# Antibody variants against a DUF4031 protein

Our target is a DUF4031 domain-containing protein from Burkholderiaceae, and the sequence we use may represent just one domain of it. The site is formed by two helical stretches and nearby loop residues, a surface rich in alanine with charged side chains alongside.

The target sequence: MTVYVDDMYRYQVGRLGRMKMSHLIADTTDELLAMVRAIGVNPKWIQHAGTGDEHFDIALSKRAAAIAAGAVPVTYRQCGAMNKRRKVTGSLGSPNDAIEWLENFVAGRRKSRAPASITPVSPNNSS

The starting binder, an antibody Fv: VH: QVQLVQSGAEVKKPGASVKVSCKAFGYTFFLYFIHWVRQAPGQGLEWVGWIIPDPGDTNYAQKFQGRVTMTRDTSISTAYMELSRLRSDDTAVYYCARLEPRRLNFGIWGQGTMVTVSS VL: DIQMTQSPSSVSASVGDRVTIACRASESVVSFLNWYQQRPGKAPQLLIYASSNLHSGVPSRFSGSGSGTDFTLTINSLQPEDFATYYCQQSFQLPWTFGGGTKLEIK

Computed backbone of the complex, before any changes:
């Protein structure tokens, strides 16, 4: 079983009032549902079921329970990269290479879409 | 060596309470769920509930909700299950078991505690 | 609740025989199905997890198969220590539920 939980709770984007939230994702819907049932999370709270964005948002106490049940901790950036990889390829893949995969994917899209002479942009923002 | 050692047999009257202990050895106690499973004489196994020692959250089978309380003392690596308002059909061997992460199974069991409820 | 039905409830066999035990779930448990062995007066011991994976230290004469609702435990070439009661258990949905058991007795 391969289930992952991120550290979104550490960041402002993970705050929902006084609750600190994290993403829970898995390679398959069945593994994800088995995990949330095992830790007492209601399966009806699934987000984006059946798509590449499928996940649960879980509070900090449920994050601790998920890890004790074998969820693999990942960073918020790894989780985002893994979700993008699933949307493109159909698989989350390993967290260890997810960020590198995403960087290569973005670079490949720039080459196929971008016109010539893309130079690194200085931080000069025009509005 | 990883093991779970439970308290001794108990004889109780209907209406009383029983508290069974489960002491863990050979692993980091607070990292793993402890589940409780019972077995009435001549019958199969029945899941009672779980506790995660840190932070102490519990989940009970609906059948036991309101009568069971699971607690722990992390300083002595011990989990507890207390069952109140006992009745004769609570007579069973009560096991603690450690949840194996990722595999969702019981690889480590206590030796069991016989609880007999008789009037 | 997911109900687990085991068959047969008991079986008589000789050392060296092959035995197959069936377990049926009332609804799909995917492959979240475990098998336990229980000797008289002892706690259950894990044999098989996730339908078909041998637990560490379990002899290769034990095997499991199935998914969804129908599962089997097979014991090839029974040994004297295999005479015990066997339970299936689903870990897909709380409450986790066990089959009624299959008692394997020496003929």

Residues are numbered sequentially along each chain, not by an antibody convention. All the structures and binding effects we discuss are inferred by computation, and none is measured.

At the start, heavy F33 lies against target A65, A68 and A69, with heavy I52 on A68 and heavy L99 on A69. Heavy W50 hydrogen-bonds to the backbone of target A38, heavy R102 makes a main-chain hydrogen bond with target A69, and heavy L104 touches target M1. Light V30, F32, F92, Q93 and L94 line the helix that carries target D30, A34, R37 and A38.

Each mutant is built on the best design so far, which we call the reference, and is judged against it.

## 1. Light L94F

The edit light L94F is predicted to be highly damaging. In the reference, this CDR-L3 leucine rests against target R37 and A38, whereas the mutant cannot be placed reliably on the target. Phenylalanine is also hydrophobic, so the likely trouble is the size and shape of its rigid ring. We keep the leucine.

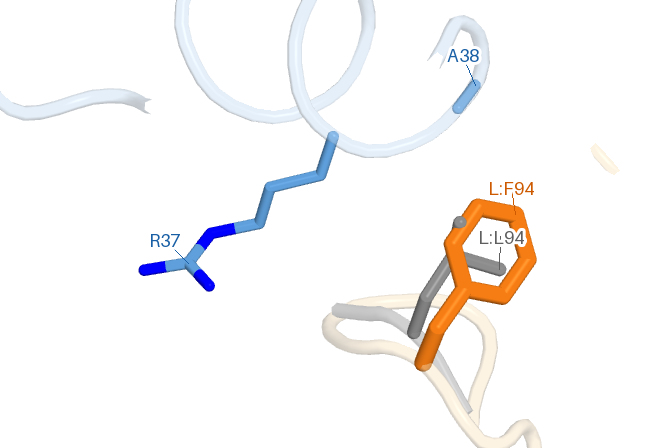
Light L94F beside target R37 and A38, with the old side chain in gray, the new one in orange and target residues in blue. In every panel, a dashed line is a polar contact in that particular model; the text goes by what most predictions agree on, which may be fewer bonds.

## 2. Heavy L31V and R102Y

With heavy L31V and R102Y together, predicted binding is greatly reduced. Heavy L31, in CDR-H1, only grazes target A68, while heavy R102, in CDR-H3, bonds to the backbone of target A69 and lies against G70. Tyrosine could in principle keep a main-chain bond, but we have no dependable structure to check. We cannot separate the edits, and neither is kept.

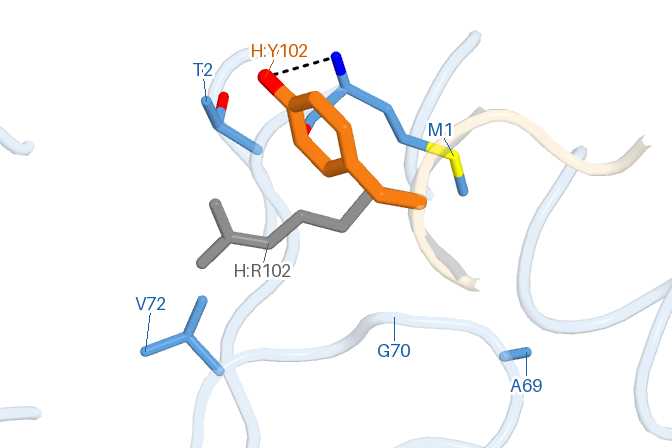
Heavy R102Y with target M1, T2, A69, G70 and V72.

## 3. Heavy L104I and light V30G

Combining heavy L104I with light V30G gives a much poorer predicted binder. Before the edits, heavy L104 in CDR-H3 meets target M1, and light V30 in CDR-L1 meets target D30; afterward, the binding mode is uncertain. Isoleucine moves a branch closer to the backbone, and glycine removes a side chain and adds flexibility. Either could disturb the fit, and the reference stands.

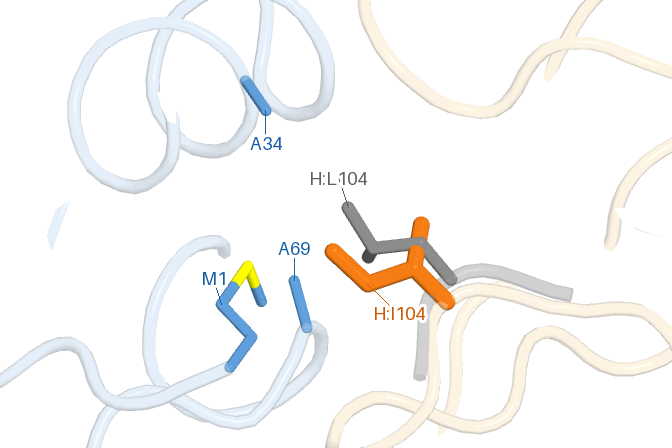
Heavy L104I, laid onto the reference pose, near target M1, A34 and A69.

## 4. Heavy I52Y and light Q93D

The pair heavy I52Y and light Q93D is computed to be strongly unfavorable. In the reference, heavy I52 of CDR-H2 sits on target A68, and light Q93 of CDR-L3 sits against target R37. Aspartate seems a natural partner for arginine, which makes the bulky tyrosine the likelier culprit. That remains a guess, since the mutant yields no trustworthy complex. Both edits are dropped.

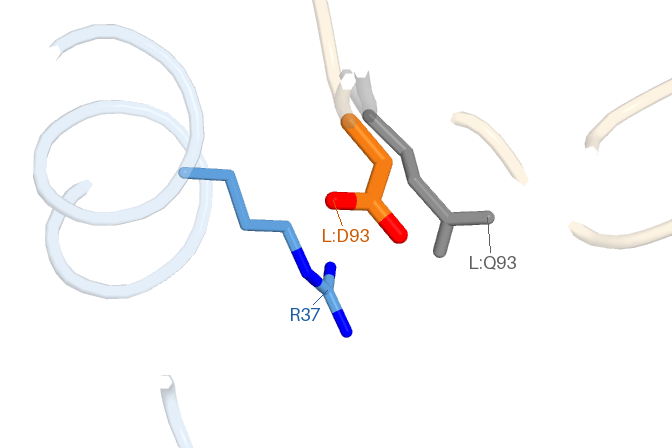
Light Q93D, laid onto the reference pose, next to target R37.

## 5. Light V30I

The light V30I mutant is predicted to bind far more weakly. The valine touches target D30, and isoleucine adds only a methylene group, yet the antibody no longer has a well-defined position. Space may be tight here, but the contacts do not explain so large an effect. Valine stays.

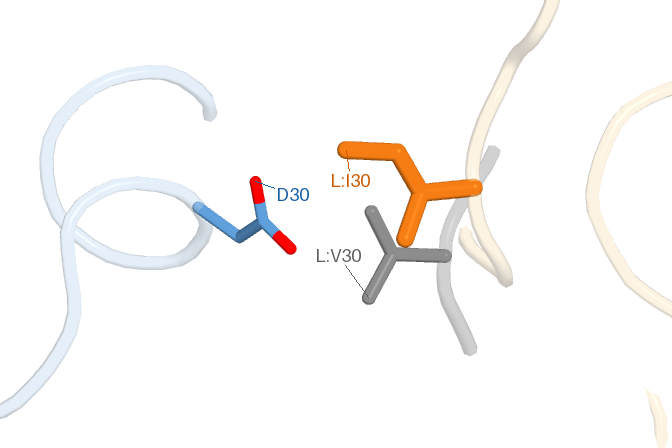
Light V30I beside target D30.

## 6. Heavy W50Y

Heavy W50Y sharply reduces predicted binding. This CDR-H2 tryptophan both hydrogen-bonds to the backbone of target A38 and leans on I39. Tyrosine is also aromatic and can donate a hydrogen bond, but its ring is smaller and its donor sits elsewhere, so it plausibly cannot do both jobs at once. The mutant's own contacts are unresolved, and we retain tryptophan.

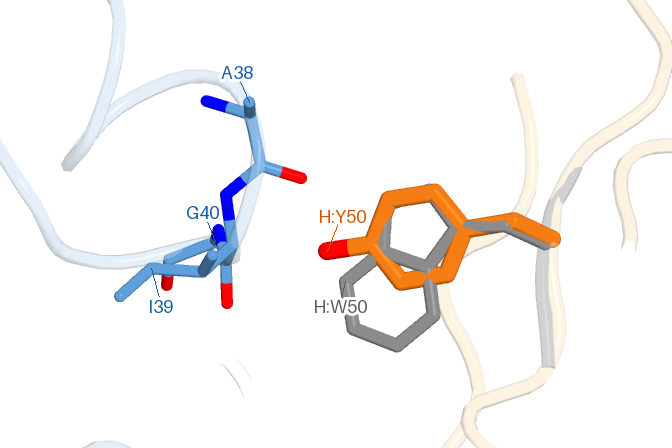
Heavy W50Y, laid onto the reference pose, with target A38, I39 and G40.

## 7. Light F92K

Light F92K makes a far poorer predicted binder. The CDR-L3 phenylalanine covers target A34 and R37, and with lysine there is no reliable arrangement to inspect. We can infer two possible costs: a flat hydrophobic face is lost, and a positive charge arrives near the target's arginine. The starting design remains the reference.

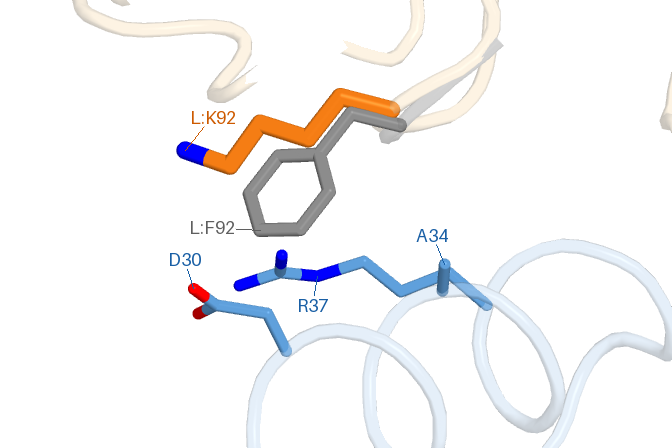
Light F92K with target D30, A34 and R37.

## 8. Light F92W

With light F92W, predicted binding is greatly improved. Tryptophan keeps the phenylalanine's contacts with target A34 and R37 and extends to D30 and L33, so its larger ring system spans successive turns of the helix. There is also a change elsewhere, as heavy L104 gains contact with target A34 and A38. This suggests that the edit helps both chains settle against the same helix. The mutant becomes our reference.

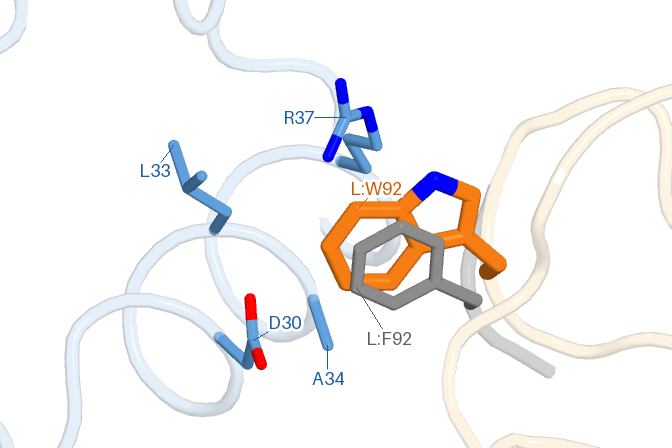
Light F92W with target D30, L33, A34 and R37.

## 9. Heavy P101W and light W92H

Together, heavy P101W and light W92H are predicted to be severely damaging. Heavy P101, in CDR-H3, only skims target A68, A69 and G70, while light W92 covers target D30, L33, A34 and R37. The mutant's placement is uncertain. Histidine offers a smaller, more polar ring, and replacing proline with tryptophan may reshape the heavy loop, so both could contribute. Neither goes forward.

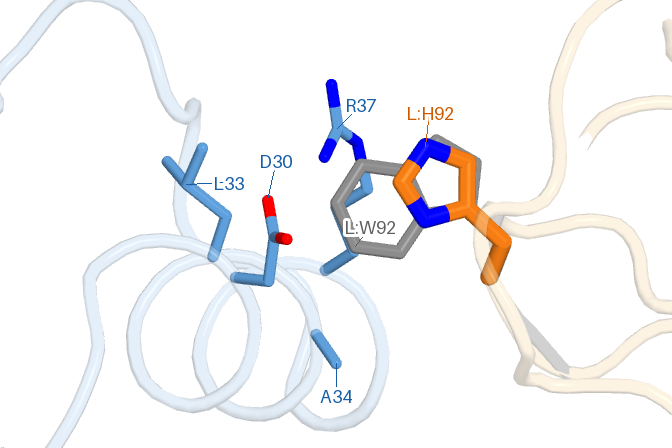
Light W92H, laid onto the reference pose, with target D30, L33, A34 and R37.

## 10. Heavy P101E and light L94K

A mutant carrying heavy P101E and light L94K is predicted to bind much more weakly. In the reference, light L94 lies against target R37, where lysine might be repelled. Heavy P101 has little direct contact, but its ring may help hold CDR-H3 in shape. Without a credible model of the complex we cannot choose between these explanations, and the reference holds.

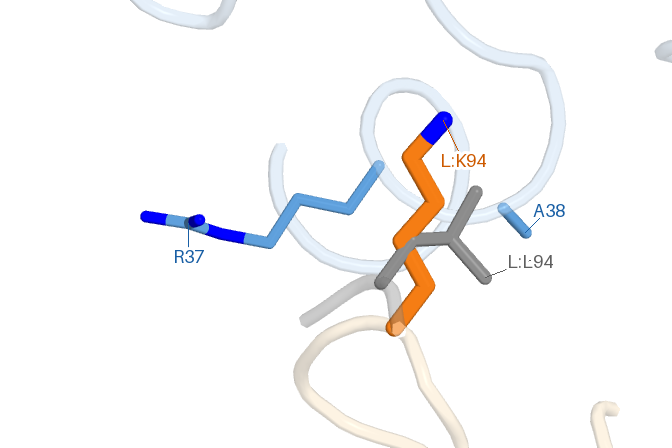
Light L94K near target R37 and A38.

## 11. Heavy F33Y and light W92F

Heavy F33Y with light W92F is computed to be very unfavorable. The light edit undoes the gain of mutant 8. The heavy edit adds a hydroxyl to a CDR-H1 ring surrounded by target I39, A65, A68 and A69, whose side chains offer it no hydrogen bond. This mutant differs from the start only by heavy F33Y, yet it lacks a clear binding mode, which hints that the hydroxyl has its own cost. We discard both edits.

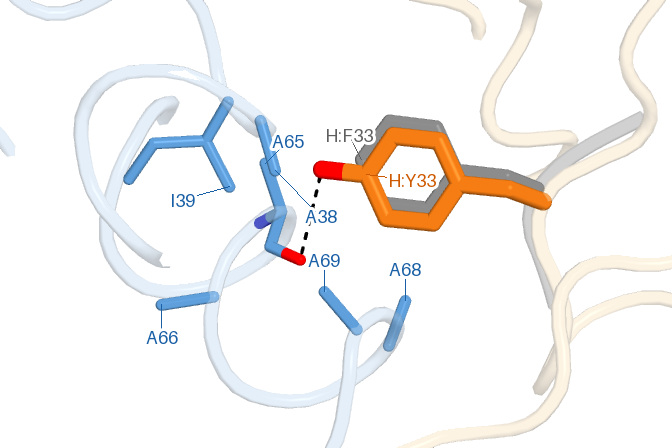
Heavy F33Y among target A38, I39, A65, A66, A68 and A69.

## 12. Heavy R102K and light Q93D

After heavy R102K and light Q93D, predicted binding is essentially unchanged. Lysine preserves the backbone bond to target A69 and the contact with G70, as we might expect when the main chain does the bonding. Light Q93 only brushes target R37 in the reference, whereas aspartate lies against it and forms a salt bridge. That brings no net gain, perhaps because charges must shed water to pair, or because the edits offset each other. We stay with the reference.

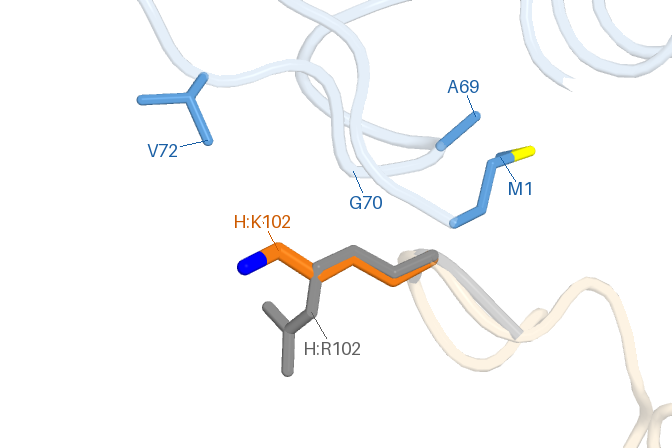
Heavy R102K with target M1, A69, G70 and V72.

## 13. Heavy I52P and L104I

Heavy I52P plus L104I produces a much poorer predicted binder. In the reference, heavy I52 touches target A68, and heavy L104 reaches target M1, A34 and A38; the mutant's contacts cannot be assigned. Proline may distort CDR-H2, and isoleucine may fit badly where leucine sits. Both mutants containing heavy L104I fare poorly, but neither tests it alone. The pair is set aside.

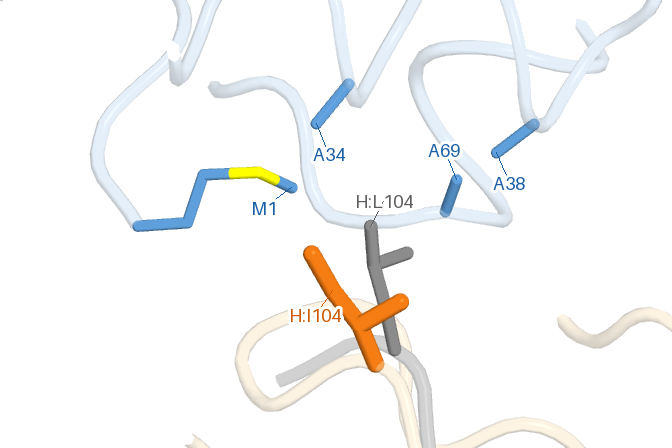
Heavy L104I, laid onto the reference pose, with target M1, A34, A38 and A69.

## 14. Heavy R102K and light W92F

When heavy R102K accompanies light W92F, predicted binding is strongly reduced. Lysine again keeps the interactions with target A69 and G70. Phenylalanine holds target A34 and R37 but gives up D30 and L33, and heavy L104 loses target A34 and A38, although light Q93 regains fuller contact with target R37. This is mutant 8 in reverse, so the missing tryptophan is the probable cause. The reference is retained.

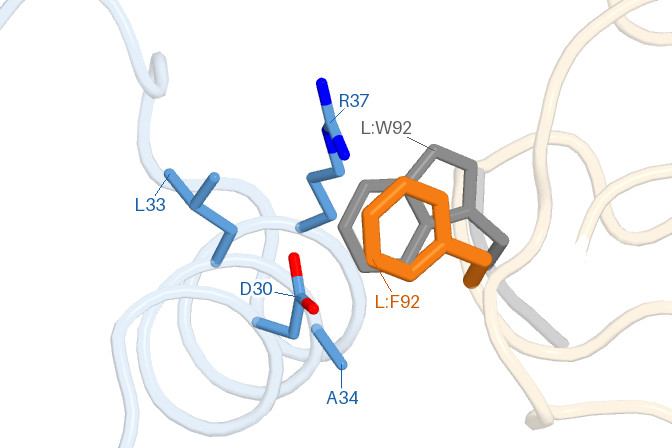
Light W92F with target D30, L33, A34 and R37.

## 15. Heavy I52L and D57E

The CDR-H2 edits heavy I52L and D57E are predicted to be advantageous. Leucine keeps the contact with target A68 and adds A65. The aspartate at heavy 57 scarcely reaches target S61, whereas glutamate, one methylene longer, forms a salt bridge with target K62. Each edit preserves chemical character while changing shape or reach, and either or both may account for the gain. We carry both into the new reference.

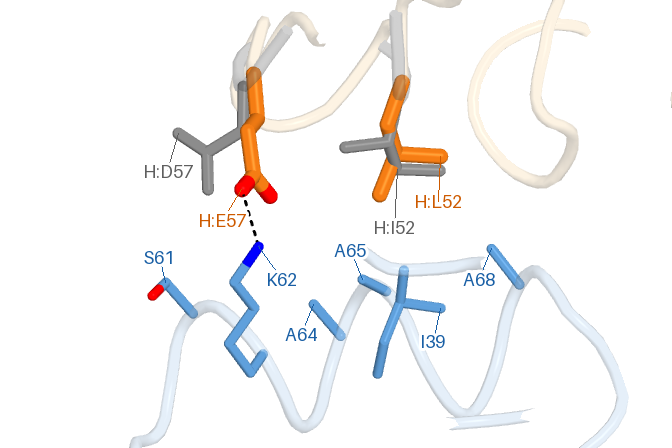
Heavy I52L and D57E with target I39, S61, K62, A64, A65 and A68.

## 16. Heavy F30L and light Q93N

Heavy F30L and light Q93N are predicted to be tolerated, leaving the mutant about level with the reference. Heavy position 30, in CDR-H1, has no persistent contact with the target as either residue. Asparagine at light 93 turns a glancing contact with target R37 into a closer one with a hydrogen bond. As in mutant 12, an added polar interaction here comes without a clear benefit, and the edits are not adopted.

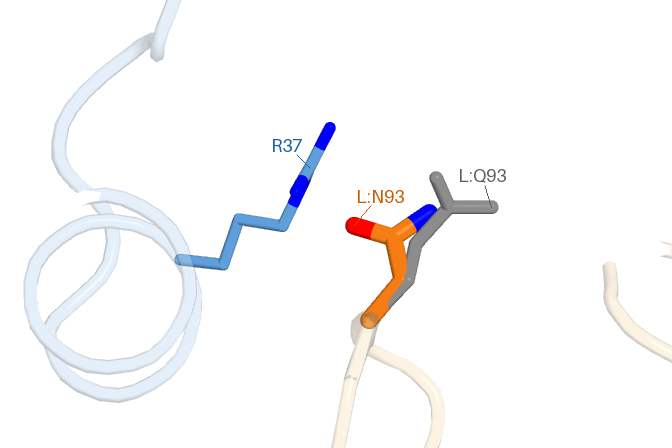
Light Q93N beside target R37.

## What the predictions favor

The best design overall is mutant 15, which carries light F92W, heavy I52L and heavy D57E. It is predicted to bind far more tightly than the start, and its interface is modelled with confidence.

Its sequence: VH: QVQLVQSGAEVKKPGASVKVSCKAFGYTFFLYFIHWVRQAPGQGLEWVGWILPDPGETNYAQKFQGRVTMTRDTSISTAYMELSRLRSDDTAVYYCARLEPRRLNFGIWGQGTMVTVSS VL: DIQMTQSPSSVSASVGDRVTIACRASESVVSFLNWYQQRPGKAPQLLIYASSNLHSGVPSRFSGSGSGTDFTLTINSLQPEDFATYYCQQSWQLPWTFGGGTKLEIK

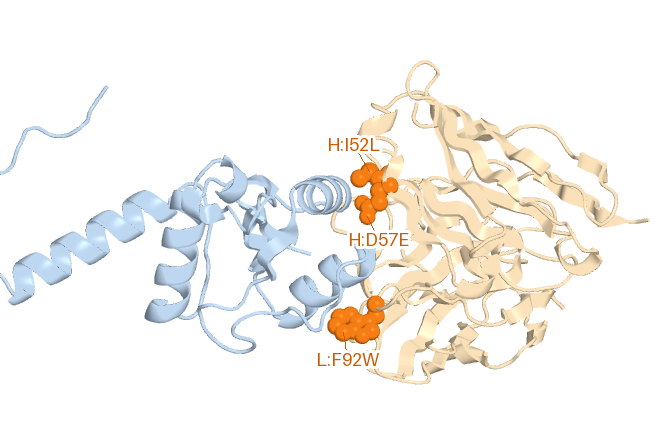
The whole final complex, with the target in pale blue, the binder in pale orange and the side chains that differ from the start as orange spheres.

Against this alanine-rich site, the predictions favor closely fitted hydrophobic side chains. The clearest preference is for tryptophan at light 92, spanning target D30, L33, A34 and R37. Light V30, F32, L94 and W96 and heavy L104 meet the same helix. On the other helix, heavy F33, L52 and L99 together cover target A65, A68 and A69.

The favored polar contacts are the bond from the tryptophan at heavy 50 to the backbone of target A38, and main-chain bonds from heavy 102 to target M1 and A69. Glutamate at heavy 57 reaches target K62, though its benefit is seen only together with heavy L52. In the pairs tested, there is room for lysine at heavy 102, leucine at heavy 30, and aspartate or asparagine at light 93.

The single edits argue against lysine or phenylalanine at light 92, phenylalanine at light 94, isoleucine at light 30 and tyrosine at heavy 50. With less certainty, the paired edits caution against replacing heavy P101 or L104, adding a hydroxyl at heavy 33, or placing tyrosine or proline at heavy 52. Even a conservative edit can be costly in these predictions, so a side chain needs to match this surface in shape as well as in chemistry.